Sequence edits to a nanobody against UPF0235 protein SAMN05444272_3700

The target is UPF0235 protein SAMN05444272_3700.

Target sequence: MSGAAKPWRLSGDDILIDVRLTPKAAKDGVDGLEILSDGRPVLKARVRAVPEKGAANKALTQLMAKTLGLPKSAVALDSGSTSRLKTLRIANPDADTQAQLDALCAEPSS

Starting nanobody, numbered sequentially along the chain: EVQLVESGGGLVQAGGSLRLSCVASGISVSTNLLAWYRQPPGNERDWVATIFKTLLAYADSVKGRFTVSRDNAKNTLYLQMNSLEPEDTATYYCWDWGNRIWGQGTLVTVSS

The predicted pose of the binder on its target:
């Protein structure tokens, strides 16, 4: 369990997770682990929302909250507002949150 | 305690080959997201290759020439470097994303 792929990390009592977002996708979804061209591990996600006026960012935070079974208010954008590479902050994670993130990252994205 | 210890560096002529090793303790090379990085003299560390379970990823500059692999019984990560060029001269580091720990590095010098 320790030492699994971790595009996520602790930040005080919160969790930060790095995500590559594809907007204007056919459906919303979390696709698994991807390695960027600079070597960084990220969680790949898709949203149907367009990348305008923050719509894709909002759709991403809502998708992540839904996926983790958390309130929508628990997930916020930490950085990357104008980039497909986002860092999300998960506030007040529970005991299951880390295990859920490990499961999402257990498989490479195709 | 997590430790990564690189070895196998040295002086090699351009066009040659070299295999680096990274012996791990306190973690498992079979389950951890592990990577090779390199730091050319006077430059930033650059990503070289990553291995995670069946996932293999390489920087464009080394793709086709370098191969990352592991031996689970020896808990060791390898980097096979073929067709070496002077630009591959660097200190090579093993990195564990799970614990965010570096090894001490092993120097590779490629002479023309």

All structures and effects on binding described here are computed, not measured.

1. The starting nanobody is the first template, the running best against which a step is judged. F52I replaces a CDR2 phenylalanine that rests against target A5, L33 and A106. Predicted affinity falls sharply, and the edit is dropped. The variant cannot be placed reliably, suggesting that a branched aliphatic chain substitutes poorly for the broad ring.

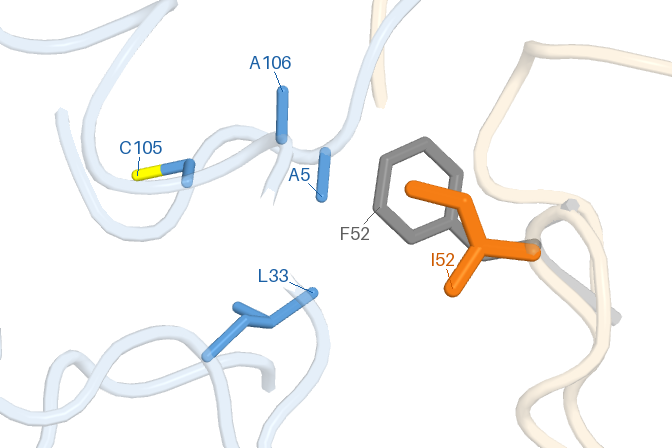
F52I beside target A5, L33, C105 and A106, with the old side chain gray, the new one orange and target residues blue. The close-ups each come from a single predicted structure, whose polar contacts are dashed; the text counts only contacts that most of the models share.

2. N32T+T50L changes a CDR1 asparagine hydrogen-bonded to the backbone of target G3 and a CDR2 threonine touching target I35. The pair scores far below the template. No dependable binding geometry emerges, and the two effects cannot be separated.

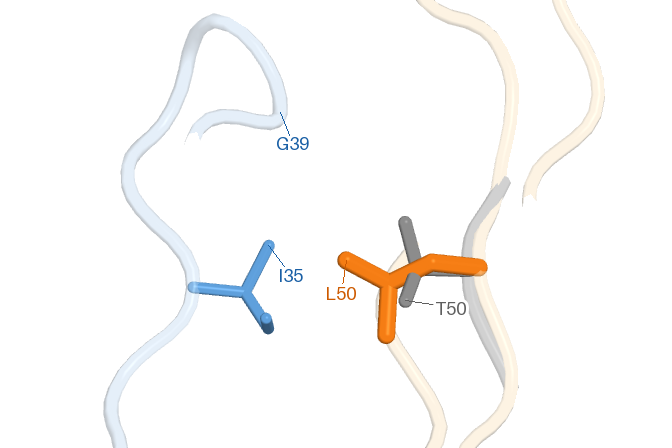
T50L near target I35 and G39, overlaid on the earlier pose.

3. L33Q alters the binder's CDR1 leucine, which contacts target A5 and P41. The calculation strongly disfavors it. The complex becomes uncertain, plausibly because a polar amide suits these nonpolar neighbors poorly.

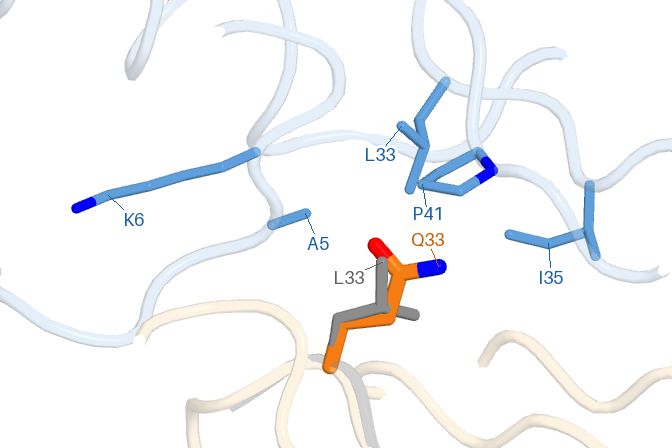
Binder L33Q near target A5, I35 and P41, overlaid on the earlier pose.

4. T50S removes a methyl group from the threonine touching target I35. Predicted affinity increases, and this variant becomes the template. Serine makes no persistent target contact, but binder K53 reaches target E107 and binder R100 bonds to the backbone of target W8. The binder's N32 bond to target G3 and F52 contact with target A5 disappear. The smaller residue may let the surfaces settle differently.

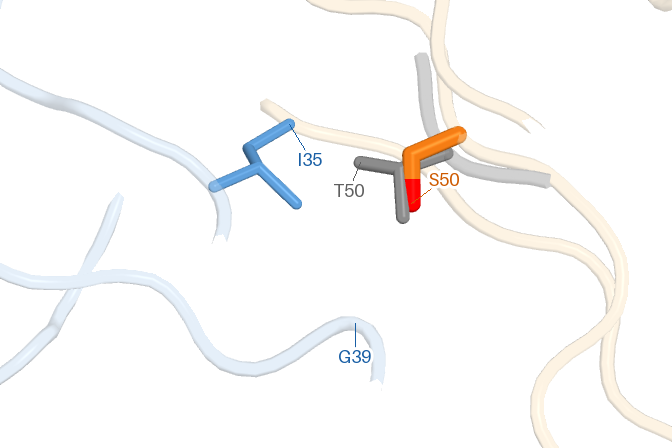
T50S with target I35 and G39.

5. A57L+R100L changes a CDR2 alanine touching target I35 and a CDR3 arginine bonded to the backbone of target K6 and W8. The pair is predicted to strengthen binding and is carried forward. Binder L57 meets target S37, L100 lies against target K6 and R9, and W97 gains a backbone hydrogen bond with target K6. Removing a positive charge near basic residues may help, though this step alone cannot assign credit.

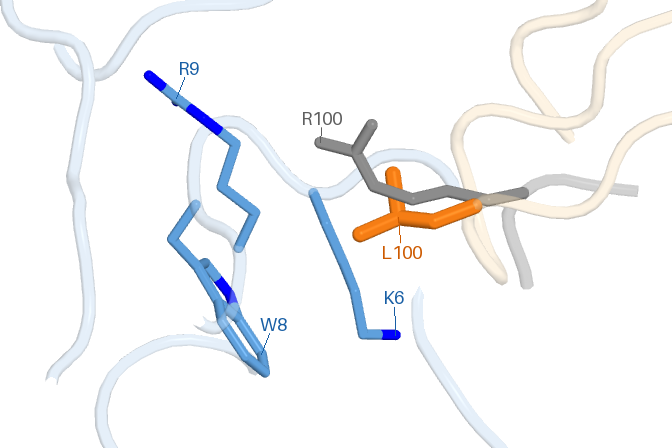
R100L with target K6, W8 and R9.

6. L57A restores alanine in place of the leucine touching target S37. Predicted affinity rises, giving a new template. Binder A57 again contacts target I35, framework W47 regains target I35 and S37, and F52 recovers target A106. The small side chain apparently fits better. Since only R100L now distinguishes this design from that of step 4, that edit is favored in its own right.

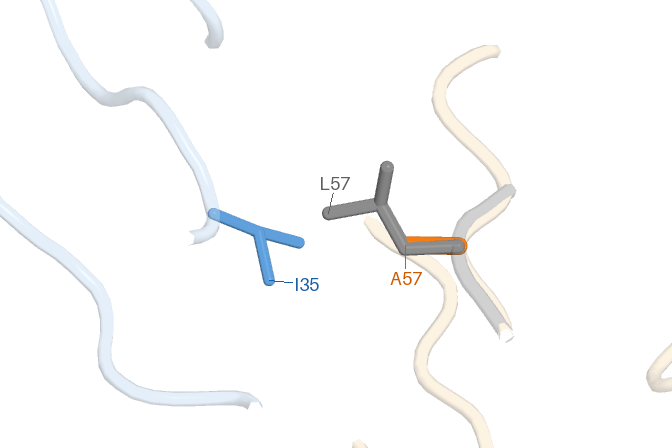
L57A beside target I35, with the old binder overlaid on the new pose.

7. L100T shortens the CDR3 leucine lying against target K6. The variant scores well below the template. Threonine holds no lasting contact, the binder shifts, and its W97 loses target A5. Leucine's longer nonpolar surface probably helps seat this loop.

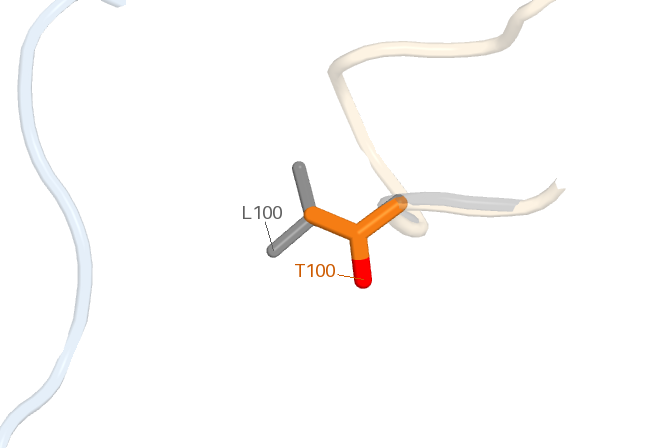
L100T, with the old binder overlaid on the new pose and no target residue close enough to draw.

8. F52Y adds a hydroxyl to the ring now surrounded by target A4, L33, A106, E107 and P108. Predicted affinity decreases greatly. Tyrosine bonds to the backbone of target C105 and A106 but loses A4 and E107, while binder N32, K53 and W97 each lose a contact. The new hydrogen bonds seem not to repay the disturbed packing.

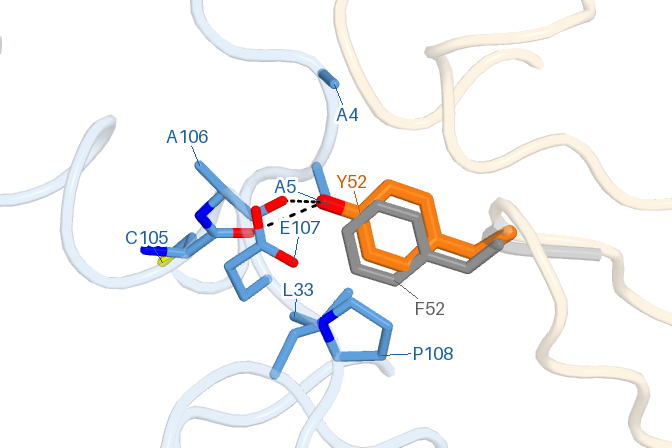
F52Y among target A4, A5, L33 and C105 to P108.

9. K53F replaces a CDR2 lysine that bonds to the backbone of target A106, touches E107 and P108, and forms a salt bridge with E107. The edit is predicted to weaken binding and is not kept. Phenylalanine still touches both residues but supplies neither polar interaction, which likely explains the loss.

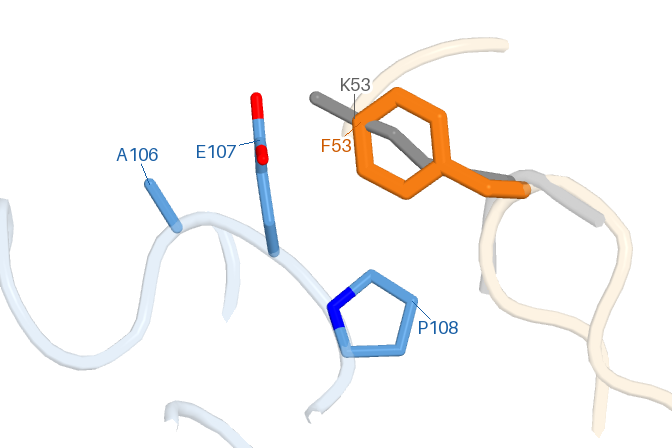
K53F with target A106, E107 and P108.

10. L33Q+A57I changes two binder residues that touch target I35. The leucine also contacts target A5 and P41 and shares a backbone hydrogen bond with A4. Predicted affinity drops steeply, and the binder's position is unresolved. Step 3 suggests that L33Q could suffice, leaving the effect of A57I unknown.

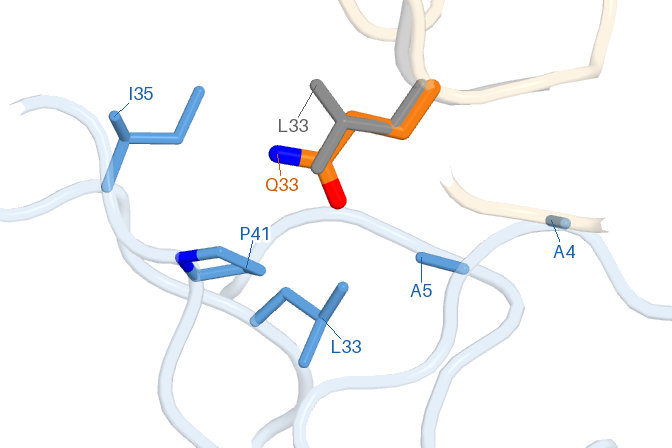
Binder L33Q near target A4, A5, I35 and P41, overlaid on the earlier pose.

11. F52K puts lysine in place of the ring lying between target A4, L33 and A106 to P108. It is heavily disfavored by the calculation, which finds no trustworthy arrangement. Despite the nearby target E107, a flexible charged chain probably cannot fill this largely nonpolar site.

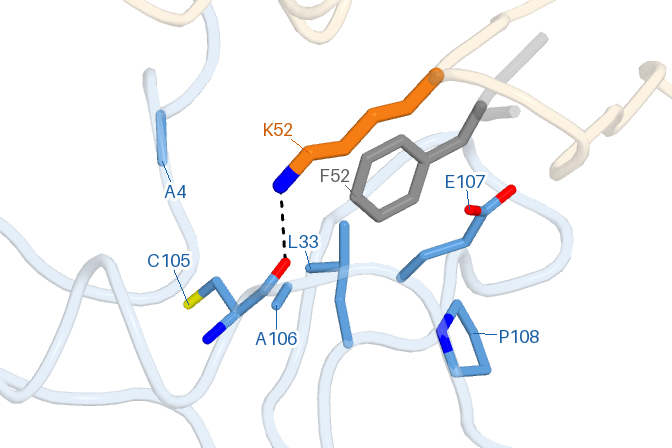
F52K with target A4, L33 and C105 to P108.

12. L55I moves the branch point of a CDR2 leucine touching target P108. The result scores far below the template. Isoleucine keeps that contact, but binder N32, W47 and K53 lose target A4, I35 and E107, respectively. Branching nearer the backbone may disturb the loop, though the local contacts do not explain so large an effect.

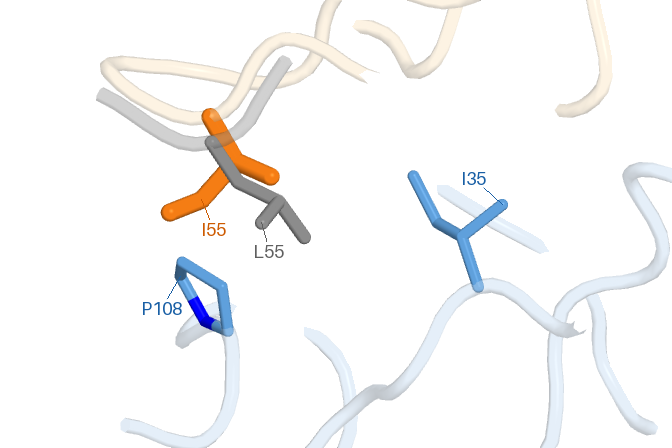
L55I with target I35 and P108.

13. N32P+G98L changes the asparagine touching target A4 and a CDR3 glycine whose backbone bonds to target A4 and K6. The combination is predicted to weaken binding severely, and no reliable complex results. Proline restricts the backbone and leucine adds bulk, so either could disrupt the fit against the target's N-terminal segment.

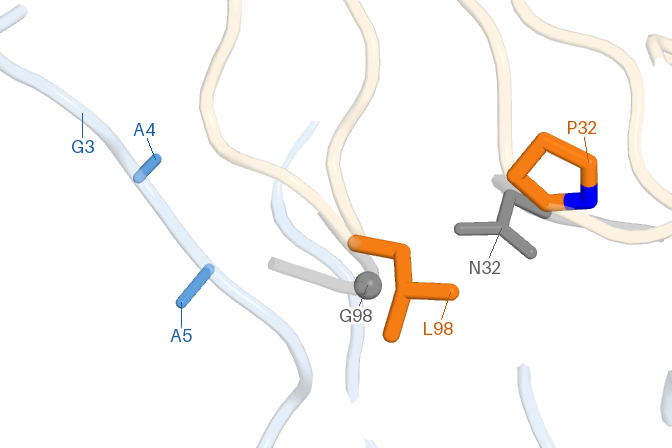
N32P and G98L with target G3, A4 and A5.

14. K53D+L100R reverses the charge paired with target E107 and replaces the leucine against target K6. Predicted affinity falls a long way. Aspartate makes no stable contact, and binder F52 and L55 lose target P108. Arginine bonds to the backbone of target K6 but sits near target R9. Repulsion is plausible at both sites, with neither share isolated.

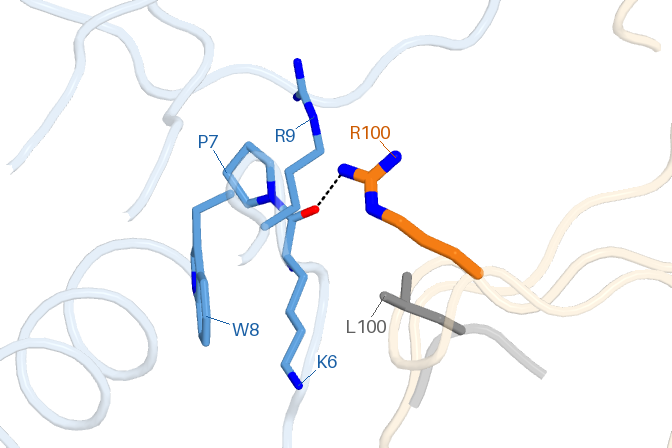
L100R with target K6, P7, W8 and R9.

15. L33A trims the binder leucine that spans target A5, I35 and P41. The calculation strongly disfavors the edit and yields no settled pose. Taken with L33Q, this suggests that the position needs both bulk and nonpolar character.

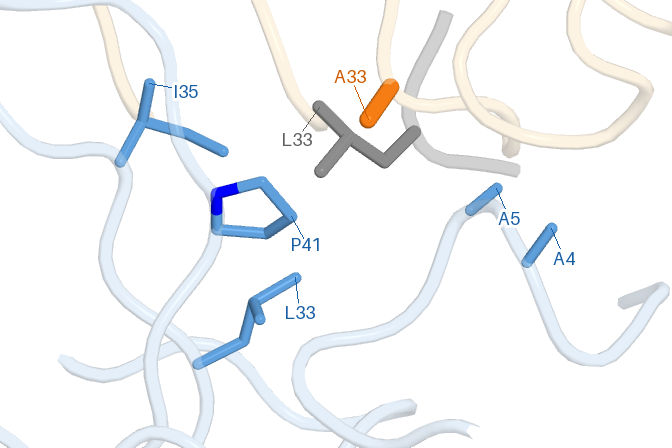
Binder L33A with target A4, A5, L33, I35 and P41.

16. K53R+G98S changes the lysine paired with target E107 and the glycine bonded to target A4 and K6. Predicted affinity decreases markedly. Arginine retains the bond to target A106 but not the salt bridge. Serine bonds to the backbone of target G3 and A4, while binder S98 and W97 both lack their former bonds to target K6. Either loss could contribute.

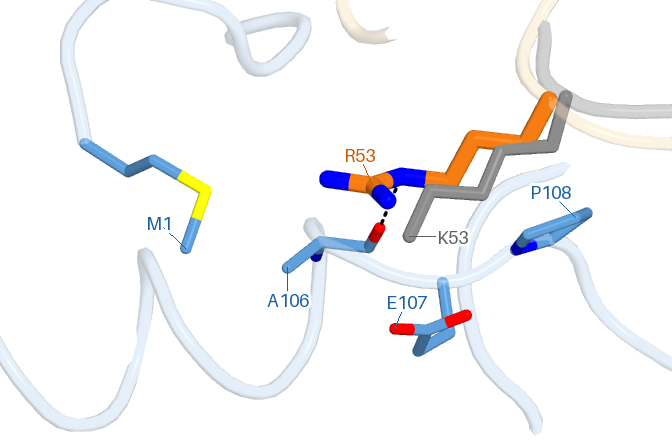
K53R with target M1, A106, E107 and P108.

17. L100Q substitutes glutamine for the leucine against target K6. The variant scores much below the template, and its placement is uncertain. With threonine and arginine also less favored, the position appears to prefer a nonpolar partner for the lysine's hydrocarbon stem.

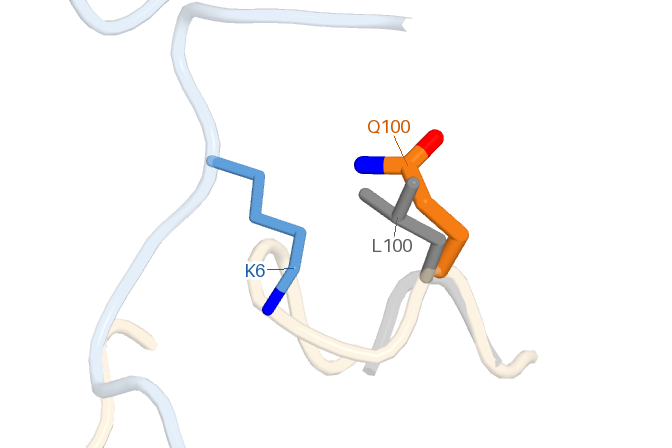
L100Q near target K6, overlaid on the earlier pose.

18. G98S alone adds a small side chain where the binder's backbone bonds to target A4 and K6. It is predicted to weaken binding greatly. Serine touches target A4 and bonds to the backbone of G3, but the glycine's bonds vanish, as does that between binder W97 and target K6. Even this addition seems to disrupt backbone pairing, and it could account for step 16.

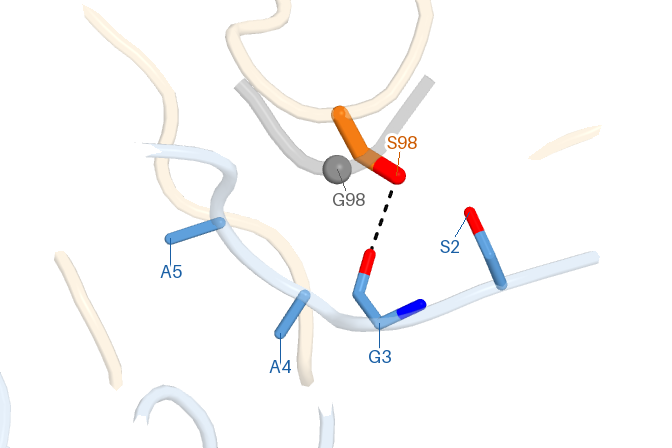
G98S with target S2, G3, A4 and A5.

19. G98I places a branched nonpolar residue at the same glycine, bonded to target A4 and K6. Predicted affinity again falls sharply. Isoleucine touches target G3, A4 and A5 but forms neither hydrogen bond. Since polar and nonpolar replacements both fare badly, glycine's size or backbone flexibility is probably what matters.

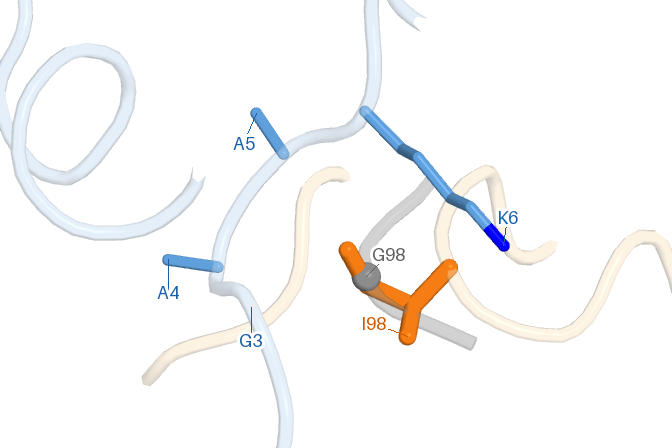
G98I with target G3, A4, A5 and K6.

The best design is the template from step 6, carrying T50S+R100L. It scores far above the starting nanobody, and its interface is predicted with confidence.

Final sequence: EVQLVESGGGLVQAGGSLRLSCVASGISVSTNLLAWYRQPPGNERDWVASIFKTLLAYADSVKGRFTVSRDNAKNTLYLQMNSLEPEDTATYYCWDWGNLIWGQGTLVTVSS

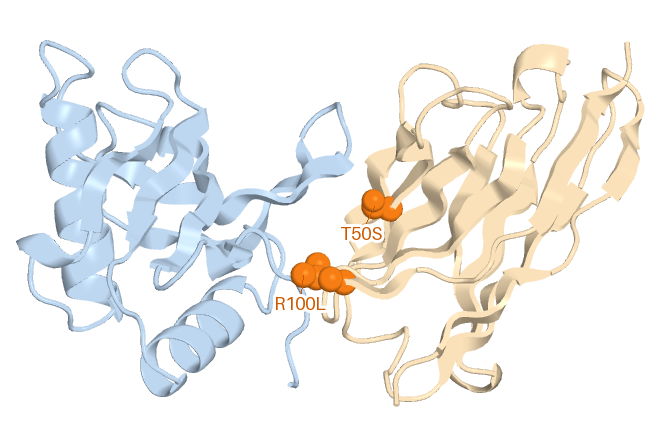
The final complex, with the target pale blue, the binder pale orange and side chains that differ from the start as orange spheres.

The predictions favor a binder that engages three parts of this target. Along target A4 to K6, they favor close backbone pairing through binder L33, W97 and G98, with glycine at 98 and leucine at 100 against the lysine. Around target I35 and P41, they favor nonpolar contact from binder L33, W47 and W97, with small residues at 50 and 57, namely serine and alanine. At target A106 to P108, they favor phenylalanine at binder position 52, lysine at 53 to pair with target E107, and leucine at 55.

The changes to avoid, by the same calculations, are a side chain at binder position 98, a smaller or polar residue at 33, isoleucine at 55, and a polar or positive residue at 100 near target K6 and R9. Replacing the F52 ring or giving up the K53 salt bridge is also disfavored. New hydrogen bonds at 52 and 98 bring no predicted benefit when they displace the existing fit.